A binder for this site on the Essential protein Yae1 N-terminal domain-containing protein from Dialister sp. faces a mixed chemical problem: a mostly helical surface where proline, isoleucine and tyrosine lie among charges of both signs. The binder here is an antibody Fv, with heavy (HC) and light (LC) chains each numbered sequentially. All structures and binding outcomes below are computed, not measured.

Target sequence: MELQKYKTEGMQEGIEIGMKQGMEKGMEKGMEKGMEKGMEKKGRTVIMNLLKLNMPIDNIAAATESPIPYVKEIAREAGYSV

Starting design: VH: QVQLQESGPGLVKPSETLSLTCTVSGGSITSIYYYWGWIRQPPGKGLEWIGSILHGRATYYNPSLKSRVTISVDTSKNQFSLKMNSMTAADTAVYYCARANVTLGSYSSDDESYPFDYWGQGTLVTVSS VL: QSALTQPPSVSGAPGQRVAISCTGSSANIGAGNNVHWYQQLPRTAPKLLIYGNNKRPSGVPDRFSGSQSGTSASLVITGLQPEDEADYFCQSYDKTLEAWVFGTGTKVTVL

Co-folded model of the target and the binder:
């Protein structure tokens, strides 16, 4: 009885520790991916808004910390001449 | 560490279509910081840029080849591919896939030149009549 | 007629200096496009050697240097080593051809 109790408590503790660690890892990974996706969407929206304000490509790239080829591609997709 | 590997047939008959695939490991082909390109080298000769794809969506082609070249991506396999129609003996070459790194470019939009920092090993394609 | 022209070959003894020119035009280097350089050892893929006219990637020895002036660029190898025997290519963009262009290539021979 006493040995069985320790065996059961050890198993429950191991399951609880494993579940907590798994949930923390999963939450960190999910938050990281969600932040990456949201930043890409926001970055594209800001670039589009600056294009509508007639900001030059170099200034848009500097202001948004974006690669120049990416800013040019967004401009082309929106019908600007680059 | 990024690695690129070409795959496809080494022999193509005249007038047929070449199809090559580049498998990329150690990095995403949809990154906005990299072009993924195809470059060829006839035996004993120089290098010719065929075309590149940026961000998995924007394609750029050498205008001398554009009428017969298509570059595409399969993001689920992290692969990009070359199709080249109407092959002739003049198209016999080693074909390389390579990554151009935008972060190694200048801050000027007048500079459209970007360096290829990683290359595949190359695959010889022979067009035999 | 290539957009970027290089001498077909140059040679030097071990420890010597060699220079490789890359001659362009107002449509490419002269338009503000940077020059990049590649080393291609026999039967291997090209390897990035110099980027942005004069910058070395990590792992490239400082005996390799690049420069650009006007419509031309130059790669200099000092302290020439036997392992430097290879083909060397410059690369830029040409706005008239609307293409990324490579130079005609230079074979470096170590005597």
């Amino acid at each position: 009885m006493e040995l069985q109790k320790y065996k059961t408590e050890g198993m429950q503790e191991g399951i609880e520790i494993g579940m907590k660690q798994g949930m923390e890892k999963g939450m960190e990974k999910g938050m990281e991916k969600g932040m990456e996706k949201g930043m890409e969407k926001k970055g594209r929206t800001v670039i589009m808004n600056l294009l509508k304000l007639n900001m030059p490509i170099d200034n848009i790239a500097a202001a948004t910390e974006s690669p120049i080829p990416y800013v040019k591609e967004i401009a082309r997709e929106a019908g600007y001449s680059v | 560490q990024v690695q690129l590997q070409e795959s496809g047939p080494g022999l193509v008959k005249p007038s047929e279509t070449l199809s090559l695939t580049c498998t990329v490991s150690g990095g995403s082909i949809t990154s906005i910081y990299y072009y993924w390109g195809w470059i060829r080298q006839p035996p004993g000769k120089g290098l010719e840029w065929i075309g590149s794809i940026l961000h998995g969506r924007a394609t750029y082609y050498n205008p001398s080849l554009k009428s017969r070249v298509t570059i595409s991506v399969d993001t689920s396999k992290n692969q990009f591919s070359l199709k080249m129609n109407s092959m002739t003996a003049a198209d016999t070459a080693v074909y390389y896939c390579a990554r151009a790194n935008v972060t190694l470019g200048s801050y000027s939009s007048d500079d459209e030149s970007y360096p290829f920092d990683y290359w595949g090993q190359g695959t010889l394609v022979t067009v035999s009549s | 007629q290539s957009a970027l022209t290089q001498p077909p070959s140059v040679s030097g003894a071990p420890g010597q200096r060699v220079a490789i020119s890359c001659t362009g035009s107002s449509a490419n280097i002269g338009a503000g496009n940077n020059v990049h350089w590649y080393q291609q050892l026999p039967r291997t893929a090209p390897k990035l050697l110099i980027y942005g006219n004069n910058k070395r990637p990590s792992g490239v020895p400082d005996r390799f240097s690049g420069s650009q002036s006007g419509t031309s660029a130059s790669l200099v190898i000092t302290g020439l080593q036997p392992e430097d025997e290879a083909d060397y290519f410059c690369q830029s963009y040409d706005k008239t051809l609307e293409a990324w262009v490579f130079g005609t290539g230079t074979k470096v021979t170590v005597l």

Each mutant is built on the baseline, the best design so far, and compared with it.

Q: HC Y107 grazes target D58 and I68. HC S109 packs against target I57 and I68 and hydrogen-bonds to D58, with backbone hydrogen bonds to D58 and K72. What do HC Y107->I and S109->D do?

A: They are predicted to weaken binding greatly and are dropped. No reliable pose emerges, though the aspartate may be repelled by target D58.

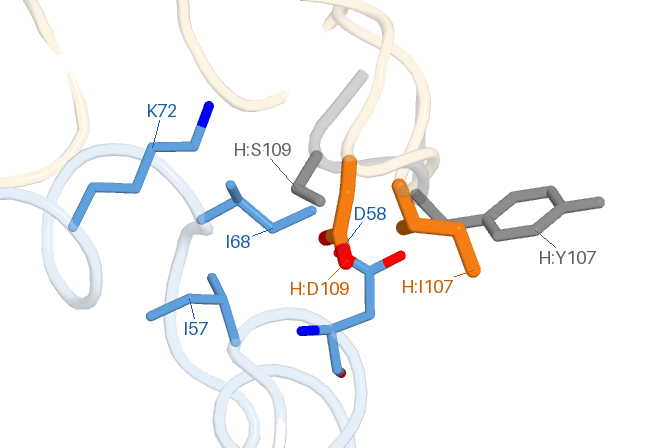
HC S109->D and Y107->I overlaid on the baseline pose, with old side chains gray, new ones orange, and target I57, D58, I68 and K72 blue. In every panel, a dashed line is a polar contact in that particular model; the discussion ignores those that don't recur across predictions.

Q: LC K95 has no steady contact with the target. How does LC K95->I fare?

A: It scores far below the baseline, so lysine stays. The binder's placement becomes uncertain, which the contacts do not explain.

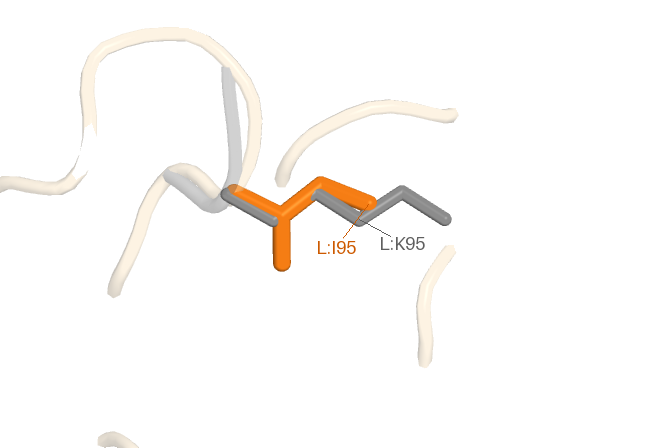
LC K95->I on the baseline pose, with no target residue near enough to draw.

Q: HC I32 rests against target P67 and Y70. What if HC I32->P accompanies HC S109->D, which again replaces the serine bonded to target D58?

A: This mutant underperforms severely in silico and is discarded. It has no trustworthy pose. Both mutants carrying this aspartate fall far, but neither isolates it, and proline might also distort CDR-H1.

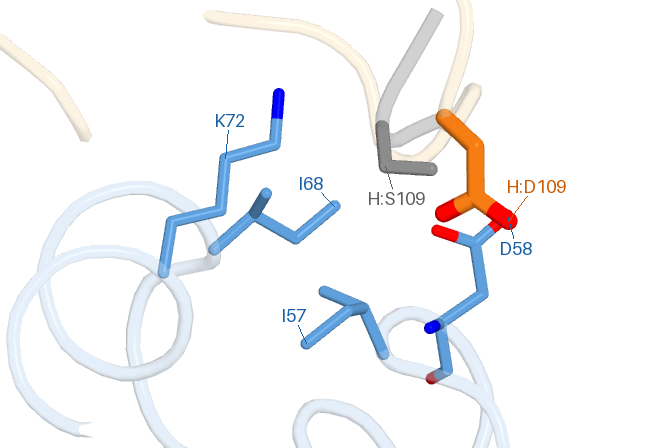
HC S109->D on the baseline pose, beside target I57, D58, I68 and K72.

Q: HC Y33 lies against target P67, and HC Y114 against target P69. What comes of HC Y33->F with Y114->R?

A: Predicted binding weakens sharply, and the baseline stands. The new contacts cannot be read with confidence. Arginine may cover a proline less well than an aromatic ring does, although the hydroxyl lost from HC Y33 could also matter.

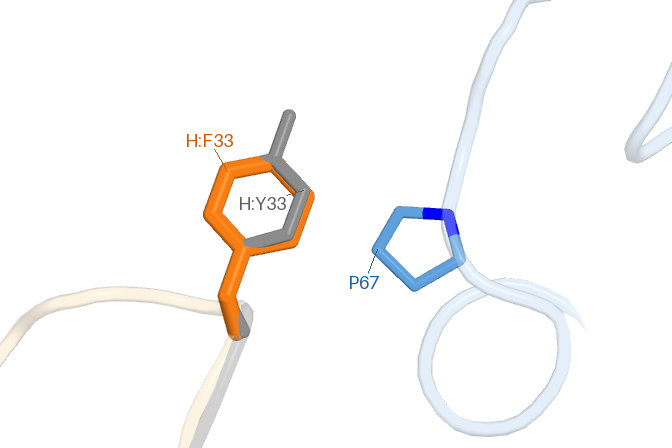
HC Y33->F on the baseline pose, near target P67.

Q: HC L54 contacts target P69, while HC S108 brushes target D58 and I68. What follows from HC L54->F and S108->H?

A: The pair is predicted to strengthen binding, and both join the baseline. HC F54 spans target P69, Y70 and E73, whereas HC H108 remains marginal. HC H55 takes over from HC A58 against target E73. The broader ring plausibly covers more of the helix, though the histidine may contribute.

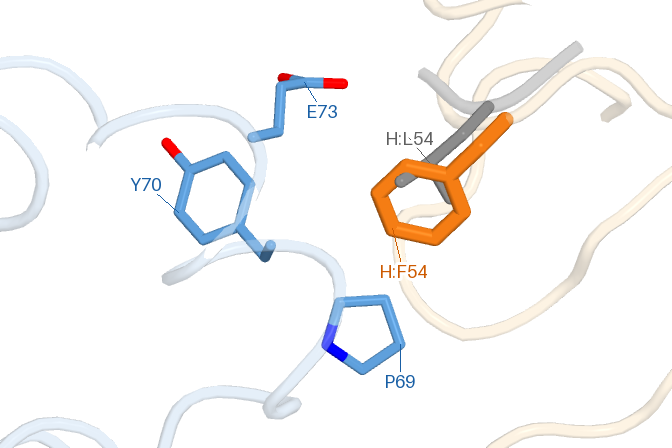
HC L54->F with target P69, Y70 and E73.

Q: HC V102 sits against target P69, and HC S109 hydrogen-bonds to target D58 and K72. What about HC V102->F with S109->I?

A: The mutant scores far below the baseline and is set aside. Its pose is unreliable. Isoleucine lacks serine's hydrogen-bonding hydroxyl, and either larger side chain could crowd the interface.

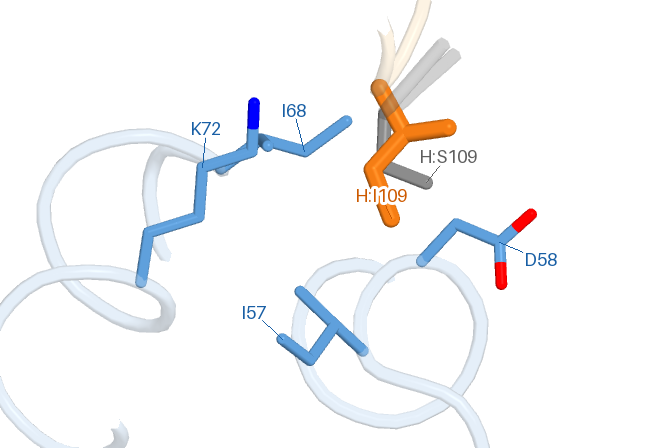
HC S109->I with target I57, D58, I68 and K72.

Q: HC Y35 packs against target P69, and HC Y60 hydrogen-bonds to target R76. How do HC Y35->R and Y60->G perform?

A: They underperform by a wide margin in silico, so both tyrosines stay. No convincing complex forms in the model. Glycine has no side chain to offer target R76, and arginine probably puts a charge in a nonpolar spot.

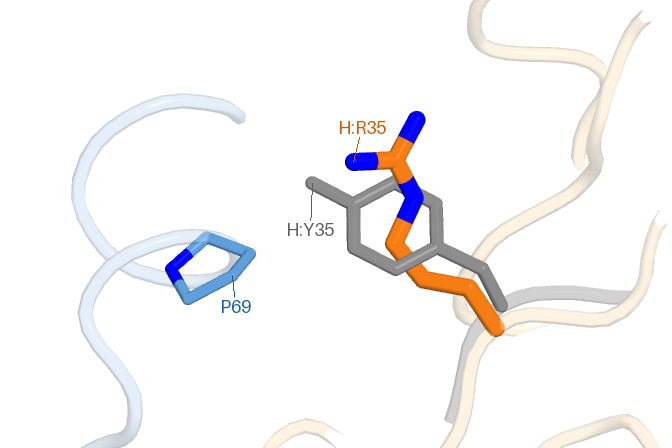
HC Y35->R on the baseline pose, next to target P69.

Q: HC I32 meets target P67 and Y70, and HC F54 covers target P69, Y70 and E73. What happens with HC I32->L and F54->W?

A: Binding is predicted to weaken greatly, and neither is kept. The arrangement is uncertain. Tryptophan may be too bulky, or leucine's different branching may fit poorly.

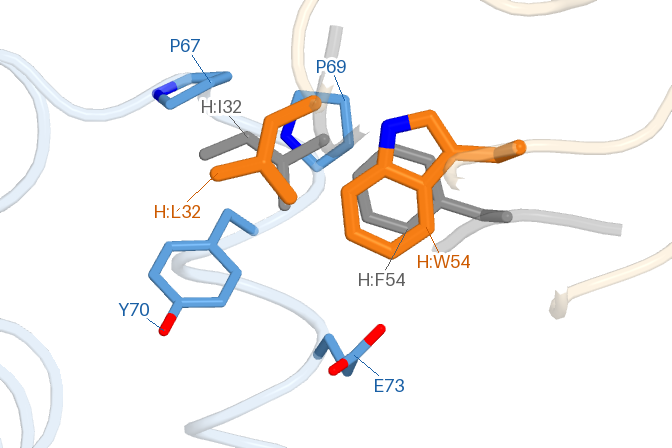
HC F54->W and I32->L with target P67, P69, Y70 and E73.

Q: LC W100 makes no lasting contact with the target. What does LC W100->N do?

A: It outperforms the baseline in silico and is carried forward. The asparagine makes no lasting contact either, so any benefit is presumably indirect.

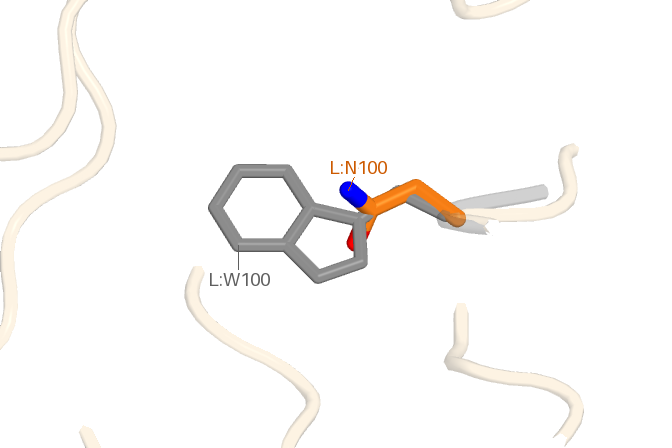
LC W100->N, with no target residue within drawing range.

Q: What if the ring lying across target P69, Y70 and E73 undergoes the lone replacement HC F54->H?

A: The mutant scores far below the baseline, and phenylalanine is retained. There is no dependable pose, but this single change suggests that a smaller, more polar ring suits the patch poorly.

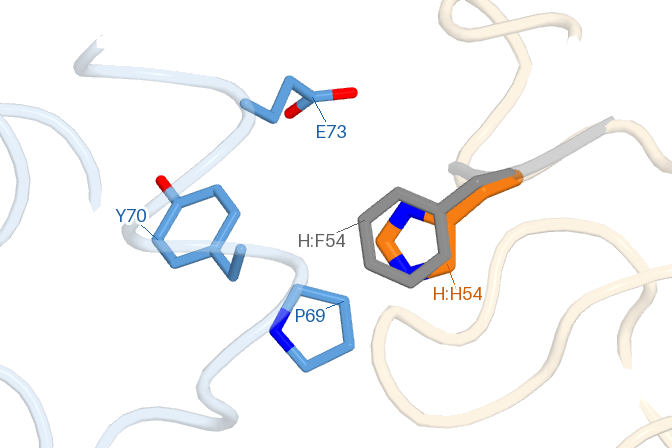
HC F54->H on the baseline pose, with target P69, Y70 and E73.

Q: HC R57 forms a salt bridge with target E77, leans on E73 and sits near the like-charged R44. What results from HC R57->M plus F54->I, at the ring covering target P69, Y70 and E73?

A: A large weakening of binding is predicted, leaving the baseline unchanged. The model cannot place this binder confidently. Losing the ring, the salt bridge or both may outweigh any relief of repulsion from target R44.

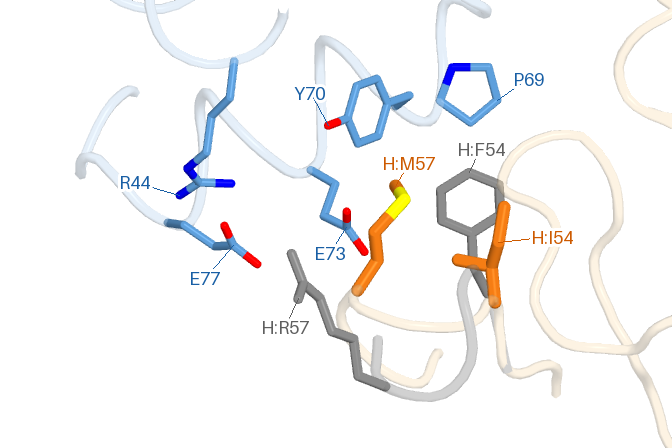
HC R57->M and F54->I on the baseline pose, with target R44, P69, Y70, E73 and E77.

Q: HC F54 and V102 both touch target P69, with the ring also reaching Y70 and E73. How do HC F54->L and V102->L fare?

A: They underperform heavily in silico and are dropped. The pose shifts: HC L102 touches target P67 and P69, and HC A58 regains target E73, but HC L54 keeps only target P69. The added contacts apparently cannot make up for the ring, and the larger HC L102 may itself be unhelpful.

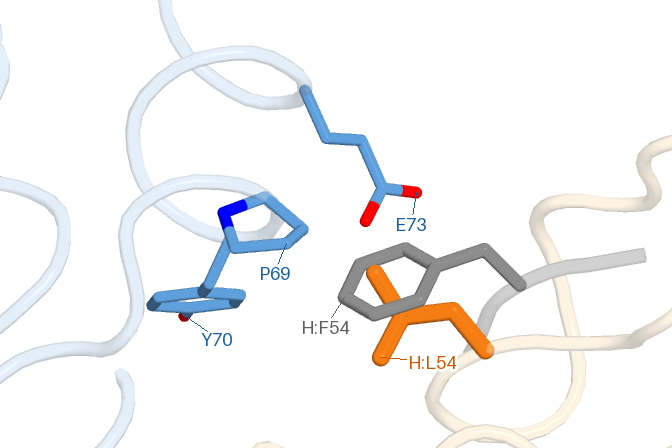
HC F54->L with target P69, Y70 and E73.

Q: HC T103 has no stable target contact, and HC E112 now only just reaches target K72. What is the effect of HC T103->G with E112->R?

A: The pair is predicted to weaken binding and is not kept. In a shifted pose, HC R112 hydrogen-bonds to the backbone of target V82 but lies near target K72 and R76. Charge repulsion is a likely cost, and glycine may loosen the loop.

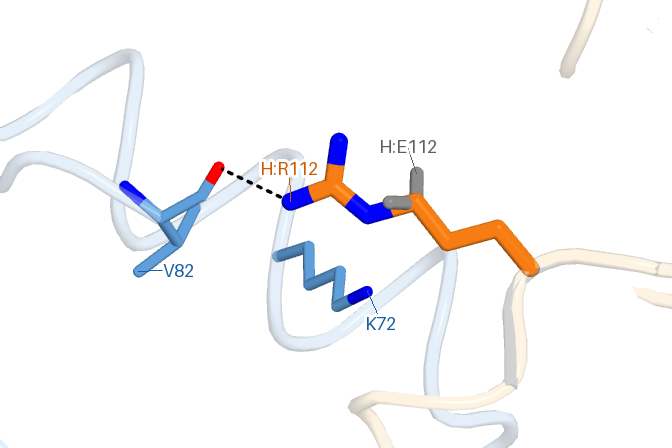
HC E112->R with target K72 and V82, the old binder overlaid on the new pose.

Q: HC Y107 skims target D58 and I68, and HC Y114 rests on target P69. What do HC Y107->L and Y114->W bring?

A: The mutant scores below the baseline and is discarded. Both new residues keep the same partners, so the contacts leave the decline unexplained.

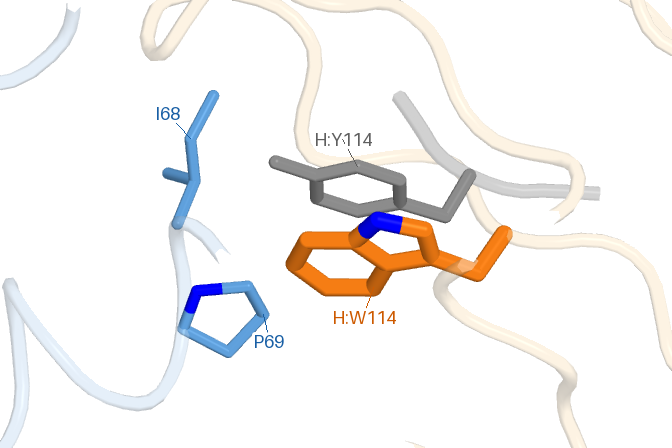
HC Y114->W with target I68 and P69.

Q: HC Y35 lies against target P69, and HC Y107 lightly touches target D58 and I68. What about HC Y35->F with Y107->G?

A: This mutant scores above the baseline and replaces it. HC F35 still meets target P69, and HC G107 only grazes target I68. Shedding a hydroxyl may suit the proline's nonpolar surroundings, or glycine may let CDR-H3 settle; the two effects cannot be separated.

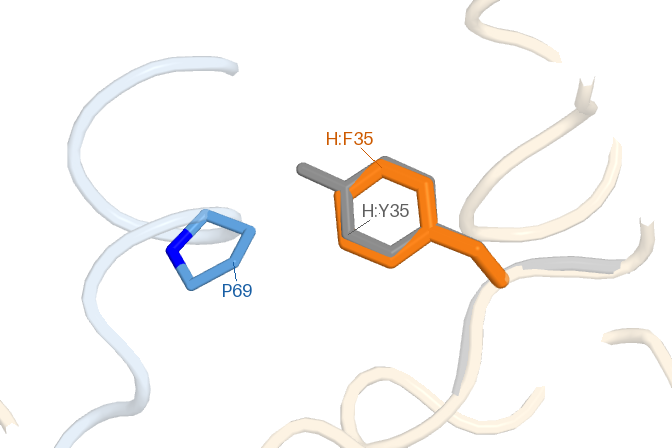
HC Y35->F with target P69.

The best design overall carries HC Y35->F, L54->F, Y107->G and S108->H, plus LC W100->N. It scores far above the start, and its interface is predicted with confidence.

Final design: VH: QVQLQESGPGLVKPSETLSLTCTVSGGSITSIYYFWGWIRQPPGKGLEWIGSIFHGRATYYNPSLKSRVTISVDTSKNQFSLKMNSMTAADTAVYYCARANVTLGSGHSDDESYPFDYWGQGTLVTVSS VL: QSALTQPPSVSGAPGQRVAISCTGSSANIGAGNNVHWYQQLPRTAPKLLIYGNNKRPSGVPDRFSGSQSGTSASLVITGLQPEDEADYFCQSYDKTLEANVFGTGTKVTVL

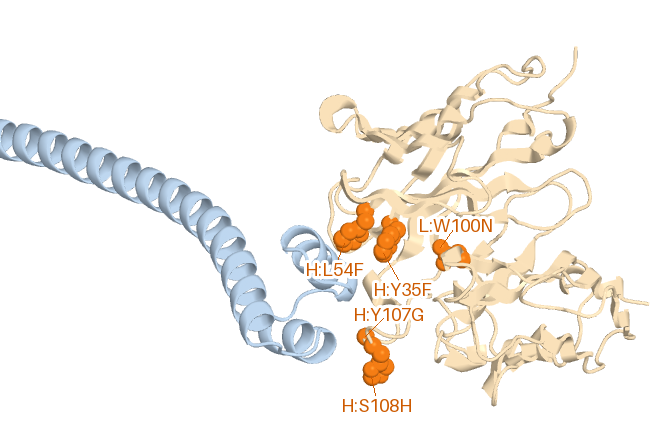
The final complex, with the target pale blue, the binder pale orange and side chains that differ from the start as orange spheres.

For this target, the predictions favor a largely nonpolar cradle around target P69, formed by HC F35, F54, V102 and Y114. Next to it, HC I32 and Y33 cover target P67, with the isoleucine also reaching target Y70. The clearest preference is for phenylalanine at HC 54: histidine alone scores far lower, as do tryptophan, isoleucine and leucine in paired replacements.

Around that core, the favored design supplies polar partners. HC R57 forms salt bridges with target E73 and E77, and HC E112 with target K72. Hydrogen bonds link HC H55 to target E73, HC Y60 to target R76, and the small HC S109 to target D58 and K72.

The predictions argue against arginine beside target P69 or K72, aspartate or isoleucine at HC 109, and extra bulk at HC 102, although all of that evidence comes from paired replacements. They also favor lysine over isoleucine at LC 95 and asparagine over tryptophan at LC 100, so positions without steady target contact deserve attention too.